The binder covers a largely acidic surface on an Lsr2 family protein from Microbacteriaceae: one face of a helix lined with aspartates and glutamates, together with a neighbouring glutamate-rich loop and a short stretch of strand. All structures and outcomes here are computed predictions, untested by experiment.

Target sequence: MARKVVTTLVDDIDGTQIEEGQGETVPFALDGVNYEIDLSDDNAAKLRTALEDYVDKGRRVGRATTGKGAPRRSAGSAPKQDLSAAREWLREHGHKVSERGRISADLLEEYRAATS

The starting design is a 93-residue, arginine-rich minibinder that meets this surface with two helices: SEELRRELREYLRRFMAAFRRKYERFVALVREHAEQMRAALAEAAREGDRRRFREDTRMYGRRFRREIGRFRRSVRRLLRALRRFLRRLAAAQ

Structure prediction before any mutation:
Amino acid sequence: MARKVVTTLVDDIDGTQIEEGQGETVPFALDGVNYEIDLSDDNAAKLRTALEDYVDKGRRVGRATTGKGAPRRSAGSAPKQDLSAAREWLREHGHKVSERGRISADLLEEYRAATS
Amino acid sequence: SEELRRELREYLRRFMAAFRRKYERFVALVREHAEQMRAALAEAAREGDRRRFREDTRMYGRRFRREIGRFRRSVRRLLRALRRFLRRLAAAQ
């Protein structure tokens, strides 16, 4: 007999357990860095209230990476020869990488970390 | 079965308490914004600043719309949780 079938969040500010439907994961960005934070309804409201004046007075620029969509990082500014080397390295290390097109920022970062 | 009915009653009690808390938070926030709007528009009017009056009207309109949207999404999340619970309860039979 199932007594409780609940996957719960924990509020990252105060450590309280969040029952399903009574909180959310809130994306935000500051200084060009993207974050996510798990918040109860109360703490999500506090965050939004604290930012309200800035949202109202701020100039919205482009489609923000703080939305619900997948974050996009632009890390594909490597020279073309570096891109070829990156694809080869990533394939050798078990990643499925196409021969053409964009390499994700995460994969490029892994390549650069390993080869620097 | 009686166990099933008890489990459902307990869940619905918690569900209603959660909804009430969301509703009370929403009402409190809307009241606070209404008070702020009243004060801001009154000041712009006293100073004869028609541009600021219009700008504040639009700004508070945006705040109300955001609060309504947030409340709707918050209730939707709670309803999804209820639906998942009911499905799990039905599957346990």
């Amino acid at each position: 007999m199932a007594r409780k079938v609940v996957t719960t969040l924990v509020d990252d500010i105060d450590g309280t357990q969040i029952e399903e439907g009574q909180g959310e994961t809130v994306p935000f960005a500051l200084d060009g860095v993207n974050y996510e934070i798990d918040l109860s309804d109360d703490n999500a409201a506090k965050l939004r209230t604290a930012l309200e004046d800035y949202v109202d007075k701020g100039r919205r620029v482009g489609r923000a990476t703080t939305g619900k969509g997948a974050p996009r990082r632009s890390a594909g500014s490597a020279p073309k020869q570096d891109l070829s080397a990156a694809r080869e390295w990533l394939r050798e290390h078990g990643h499925k990488v196409s021969e053409r097109g964009r390499i994700s920022a995460d994969l490029l970062e892994e390549y650069r970390a390993a080869t620097s | 079965s009686e166990e099933l009915r008890r489990e459902l009653r307990e869940y619905l009690r918690r569900f209603m308490a959660a909804f009430r808390r969301k509703y009370e938070r929403f009402v409190a926030l809307v009241r606070e914004h209404a008070e702020q709007m009243r004060a801001a528009l009154a000041e712009a009017a006293r100073e004869g600043d028609r541009r600021r009056f219009r700008e504040d009207t639009r700004m508070y309109g945006r705040r109300f719309r955001r609060e309504i949207g947030r409340f709707r999404r918050s209730v939707r999340r709670l309803l999804r949780a209820l639906r998942r619970f009911l499905r799990r309860l039905a599957a346990a039979q």

Round 1 makes the mutation R63Q in binder helix 2, and the variant underperforms badly in silico. In the parent, R63 rests against target E52 and D56 and forms salt bridges with both and with D53. Glutamine can hydrogen-bond but has no charge to offer this acidic cluster, which probably explains why no reliable binding pose emerges.

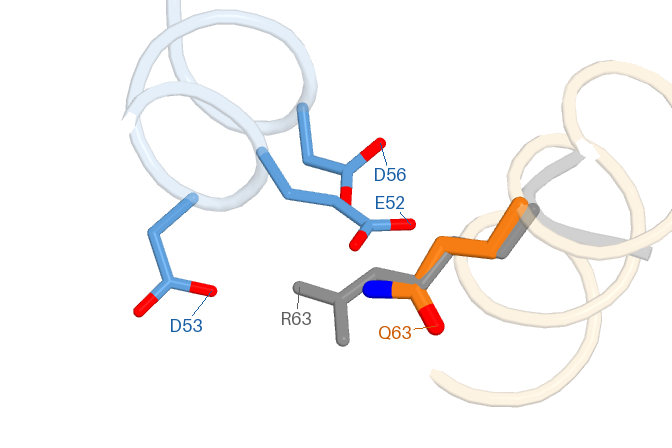
R63Q laid onto the parent's pose, with the old side chain gray, the new one orange, and target E52, D53 and D56 blue. Dashes in these pictures mark polar contacts in a single prediction; the text counts only contacts that most of the models share.

In round 2, R88K leaves predicted affinity about the same. Near the end of helix 2, R88 forms a salt bridge with target E20, whereas the shorter lysine finds no lasting partner. The bridge seems dispensable, perhaps because binder R84 also pairs with E20. The parent stays.

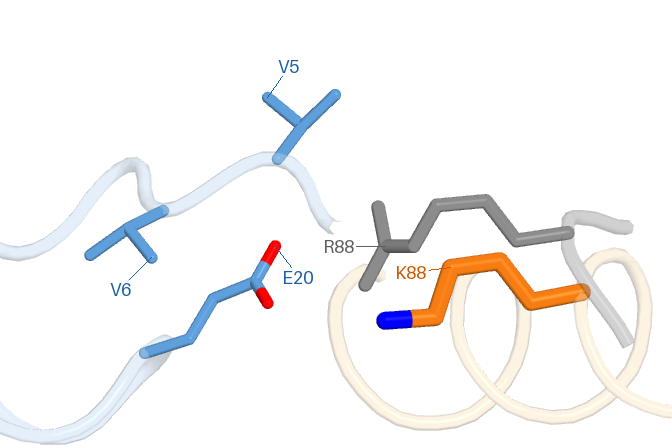
R88K with target V5, V6 and E20.

Round 3 combines E7D and A18L in helix 1, and the result is predicted to bind more weakly. Binder position 7 has no stable contact in either form. A18 lies against target Q22; leucine reaches target E19 as well, and binder R14 gains a salt bridge to E19. These added contacts do not explain the decline, and both mutations are dropped.

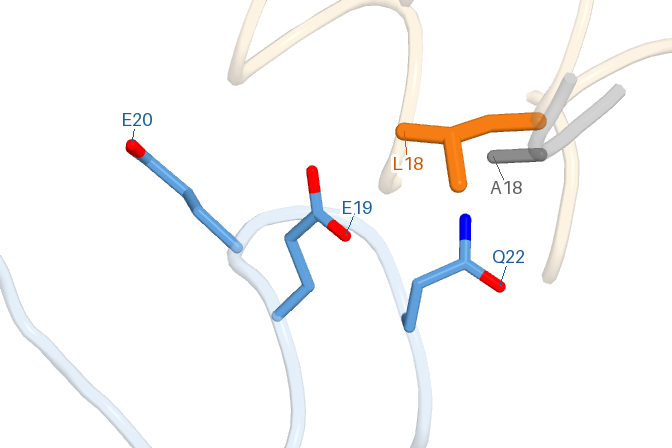
A18L with target E19, E20 and Q22.

With E3V, R25N, L29Q and L78H, the round 4 variant is far less likely to bind, by the model. In the parent, R25 forms salt bridges with target D41 and D42, and L78 covers target G21, while E3 and L29 only graze target M1 and T49. The variant cannot be placed with confidence. Lost charge or altered packing could contribute, but no single mutation can be blamed.

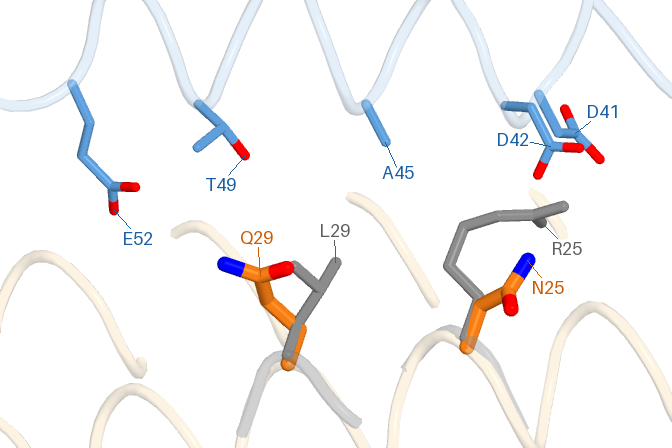
R25N and L29Q on the parent's pose, with target D41, D42, A45, T49 and E52.

Round 5 brings E3Y and S74Y, and predicted affinity is much lower. Binder E3 brushes target M1, and S74 in helix 2 just reaches target G21 and D41. With the tyrosines there is no convincing pose. A large ring may not fit where the small serine sits, although that change is not tested alone.

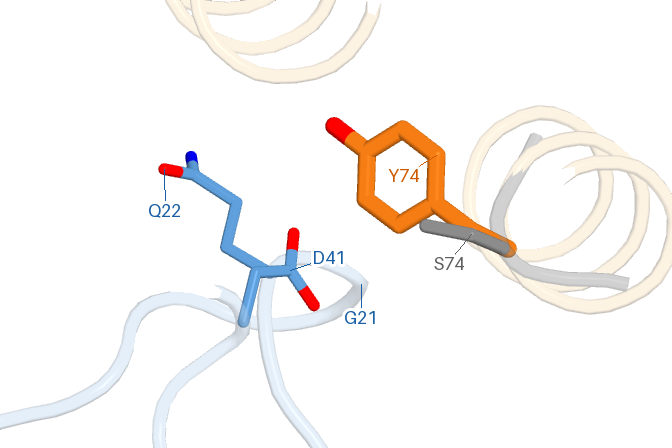
S74Y on the parent's pose, with target G21, Q22 and D41.

K22V, R25L, R77Q and A81V together underperform by a wide margin in silico in round 6. The parent's K22 hydrogen-bonds to the backbone of target G21 and pairs with D41. Its R25 pairs with target D41 and D42, its R77 with target E24, and its A81 sits against target E20. Removing so much positive charge at once plausibly accounts for the loss of a defined pose, without showing that each charge is needed.

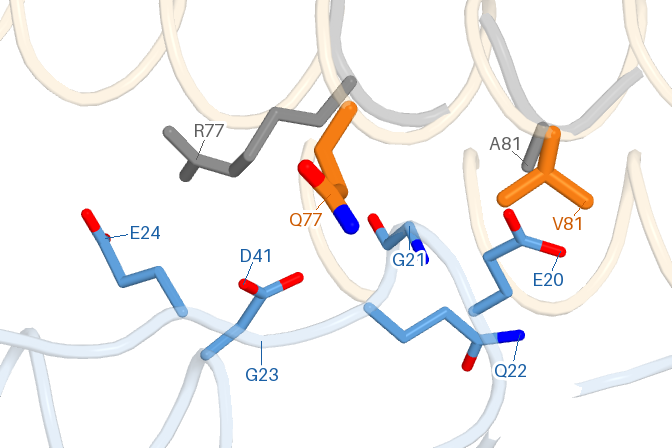
R77Q and A81V on the parent's pose, with target E20 through E24 and D41.

Round 7 tests R70Y alone, which is predicted to bind more tightly. In helix 2, R70 presses against target R48, a positive residue on this mostly negative face. Tyrosine keeps the packing without the like charge, and aromatic rings are good partners for arginine's flat guanidinium group. Relief of repulsion is the likely benefit, and this variant becomes the parent.

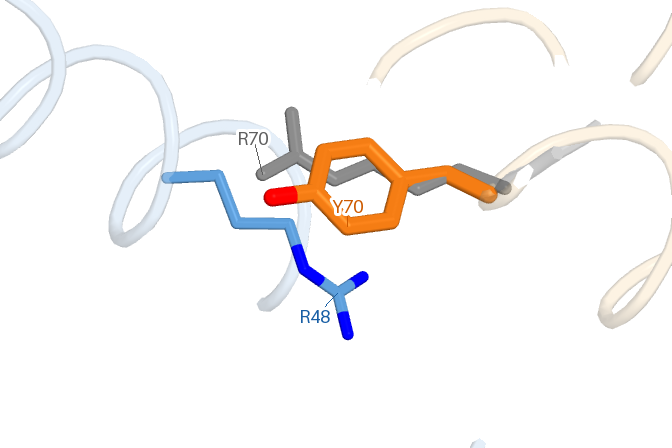
R70Y with target R48.

In round 8, R14N and R66I make binding much less likely, by the model. Binder R14 only skims target E19, but R66 forms a salt bridge with target D56. Putting a branched hydrocarbon beside that carboxylate is the more obvious suspect for the uncertain pose, though the effects are not separated. Neither mutation is kept.

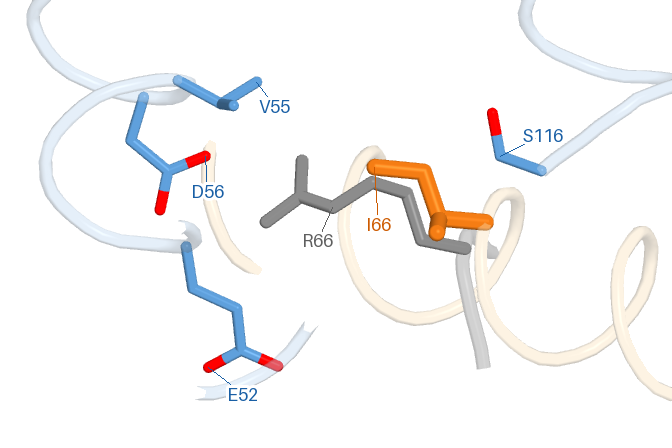
R66I with target E52, V55, D56 and S116.

Round 9 pairs H33K with R76G and outperforms the parent in silico. In helix 1, H33 touches target E52 and hydrogen-bonds to it; lysine, dependably charged where histidine is mostly neutral, makes a salt bridge instead. Binder position 76 has no stable contact before or after. The new bridge is a reasonable explanation, but the gain belongs to the pair, and both are carried forward.

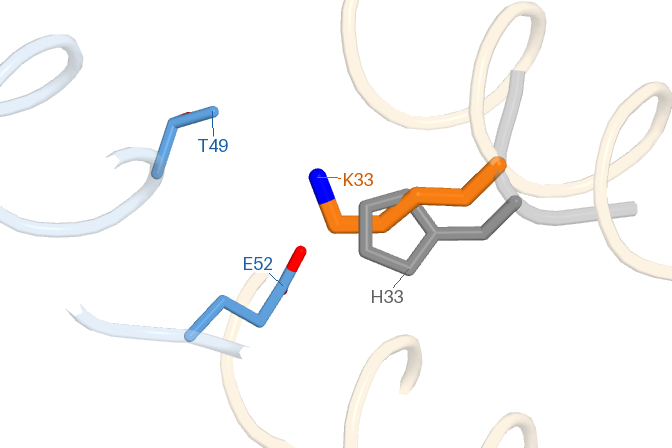
H33K with target T49 and E52.

R21K and A28G, in round 10, make no real difference to predicted affinity. Binder R21 in helix 1 hydrogen-bonds to target Q22, which lysine scarcely reaches, and position 28 stays out of the interface. That hydrogen bond appears to count for little. The parent is retained.

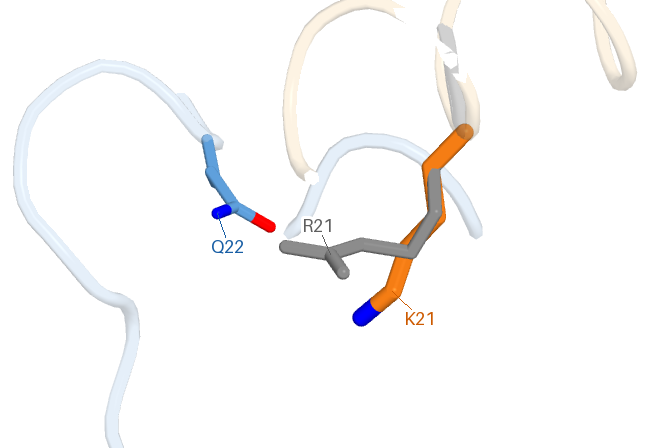
R21K with target Q22, the parent laid onto the new pose.

Round 11 tries R73Q and R87M, which perform on a par with the parent in silico. Neither helix 2 position holds a target contact with the old or new side chain, so these charges seem to contribute little. The variant is set aside.

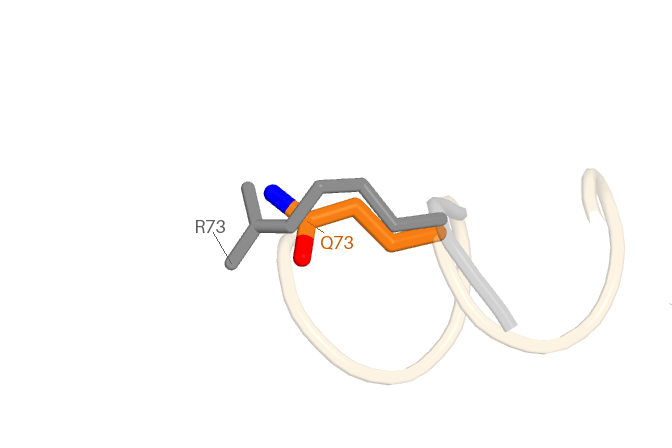
R73Q, with no target residue near enough to draw.

For R58A with R73Q, in round 12, modelled binding is essentially unchanged. Binder R58, also in helix 2, lacks a steady partner, as does the alanine replacing it. This suggests that where an arginine sits matters more than the binder's net charge. The parent stands.

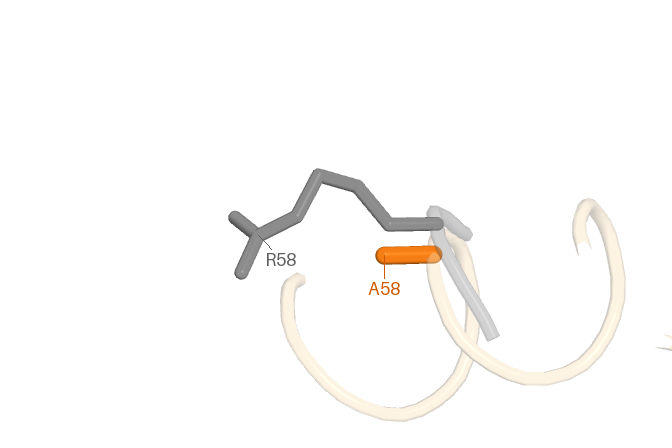
R58A, with no target residue within drawing range.

Round 13 introduces K22Q, R63Y, R66S and A92F, and the variant is predicted to bind far more weakly. Binder A92 is outside the interface, but K22 pairs with target D41, R63 with target E52, D53 and D56, and R66 with target D56. With neutral replacements, no dependable pose is found. This agrees with round 1, where changing R63 alone has the same effect.

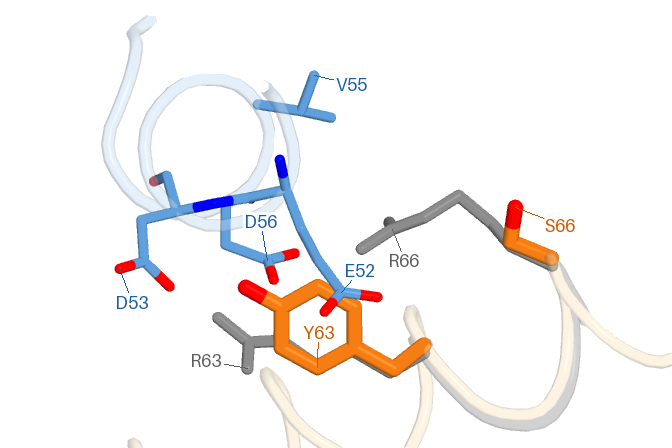
R63Y and R66S on the parent's pose, with target E52, D53, V55 and D56.

Round 14 isolates R73Q, which roughly matches the parent in silico. Neither arginine nor glutamine engages the target consistently, in line with rounds 11 and 12, and the parent is unchanged.

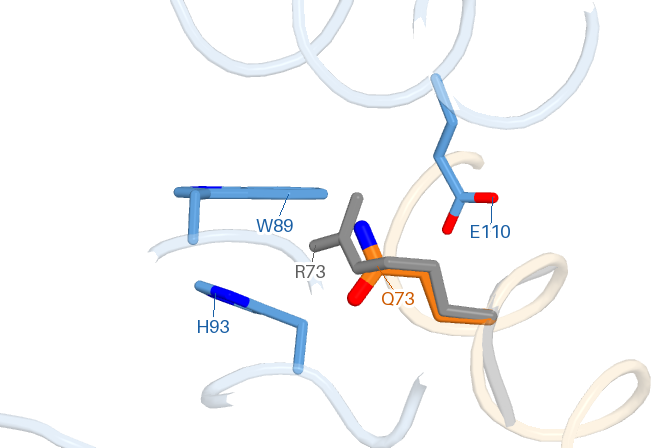
R73Q with target W89, H93 and E110, the parent laid onto the new pose.

In round 15, F19L, R25L, R73Q and R87M give higher predicted affinity. Binder positions 19, 73 and 87 make no lasting target contact either way. L25 gives up the salt bridges to target D41 and D42 but still lies against D41, and binder L29, a turn along helix 1, now meets target A45. A small nonpolar patch may seat the helix better, though F19L could also act within the binder. All four mutations enter the parent. Since R25L is tolerated here, the other changes in round 6 look more suspect.

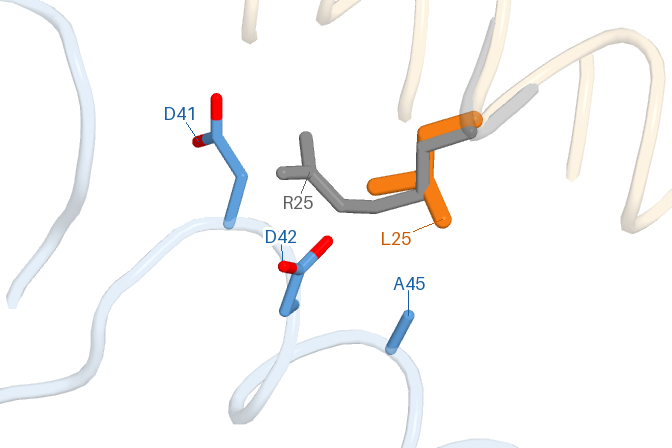
R25L with target D41, D42 and A45, the parent laid onto the new pose.

Round 16 makes A81E, and predicted affinity is lower. A81 in helix 2 fits against target E20. Glutamate keeps that contact but brings negative charges together, and binder L78 loses its packing against target G21. Repulsion probably disturbs the fit against the loop, so alanine stays.

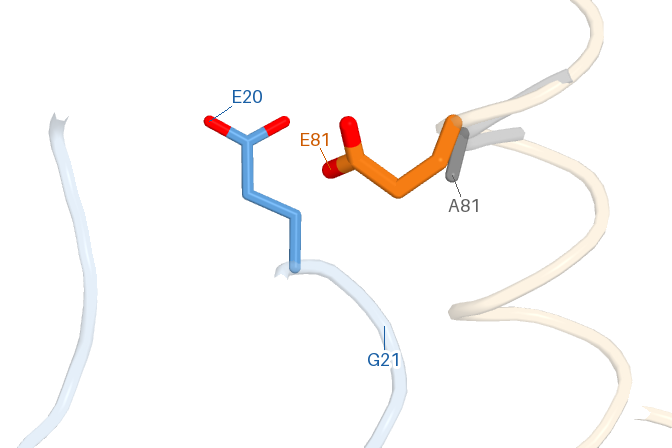
A81E with target E20 and G21, the parent laid onto the new pose.

The best design is the round 15 variant, carrying F19L, R25L, H33K, R70Y, R73Q, R76G and R87M. It far outperforms the starting design in silico, with a confidently predicted interface.

Final sequence: SEELRRELREYLRRFMAALRRKYELFVALVREKAEQMRAALAEAAREGDRRRFREDTRMYGRRFRREIGYFRQSVGRLLRALRRFLMRLAAAQ

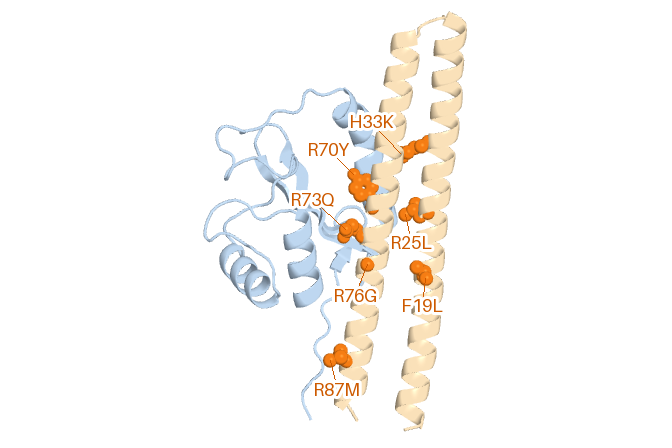
The final complex, with the target pale blue, the binder pale orange and side chains that differ from the start as orange spheres.

Against this target, the predictions favor positive side chains placed directly opposite carboxylates. Binder R63, facing target E52, D53 and D56, has the clearest support, with binder K33, R62 and R66 around it. Toward the loop, binder K22 pairs with target D41, R77 with target E24, and R84 with target E20, though none is tested alone. Arginines at binder positions 21, 58, 73, 87 and 88 appear replaceable.

Between the salt bridges, the predictions favor uncharged packing: binder Y70 against target R48, leucines at 25, 29 and 78 against target D41, A45 and G21, and alanines at 18 and 81 beside the target loop. They argue against neutralizing binder R63, stripping several paired charges at once, and placing like charge beside target R48 or E20. With less certainty, they also disfavor added bulk at binder positions 18 and 74.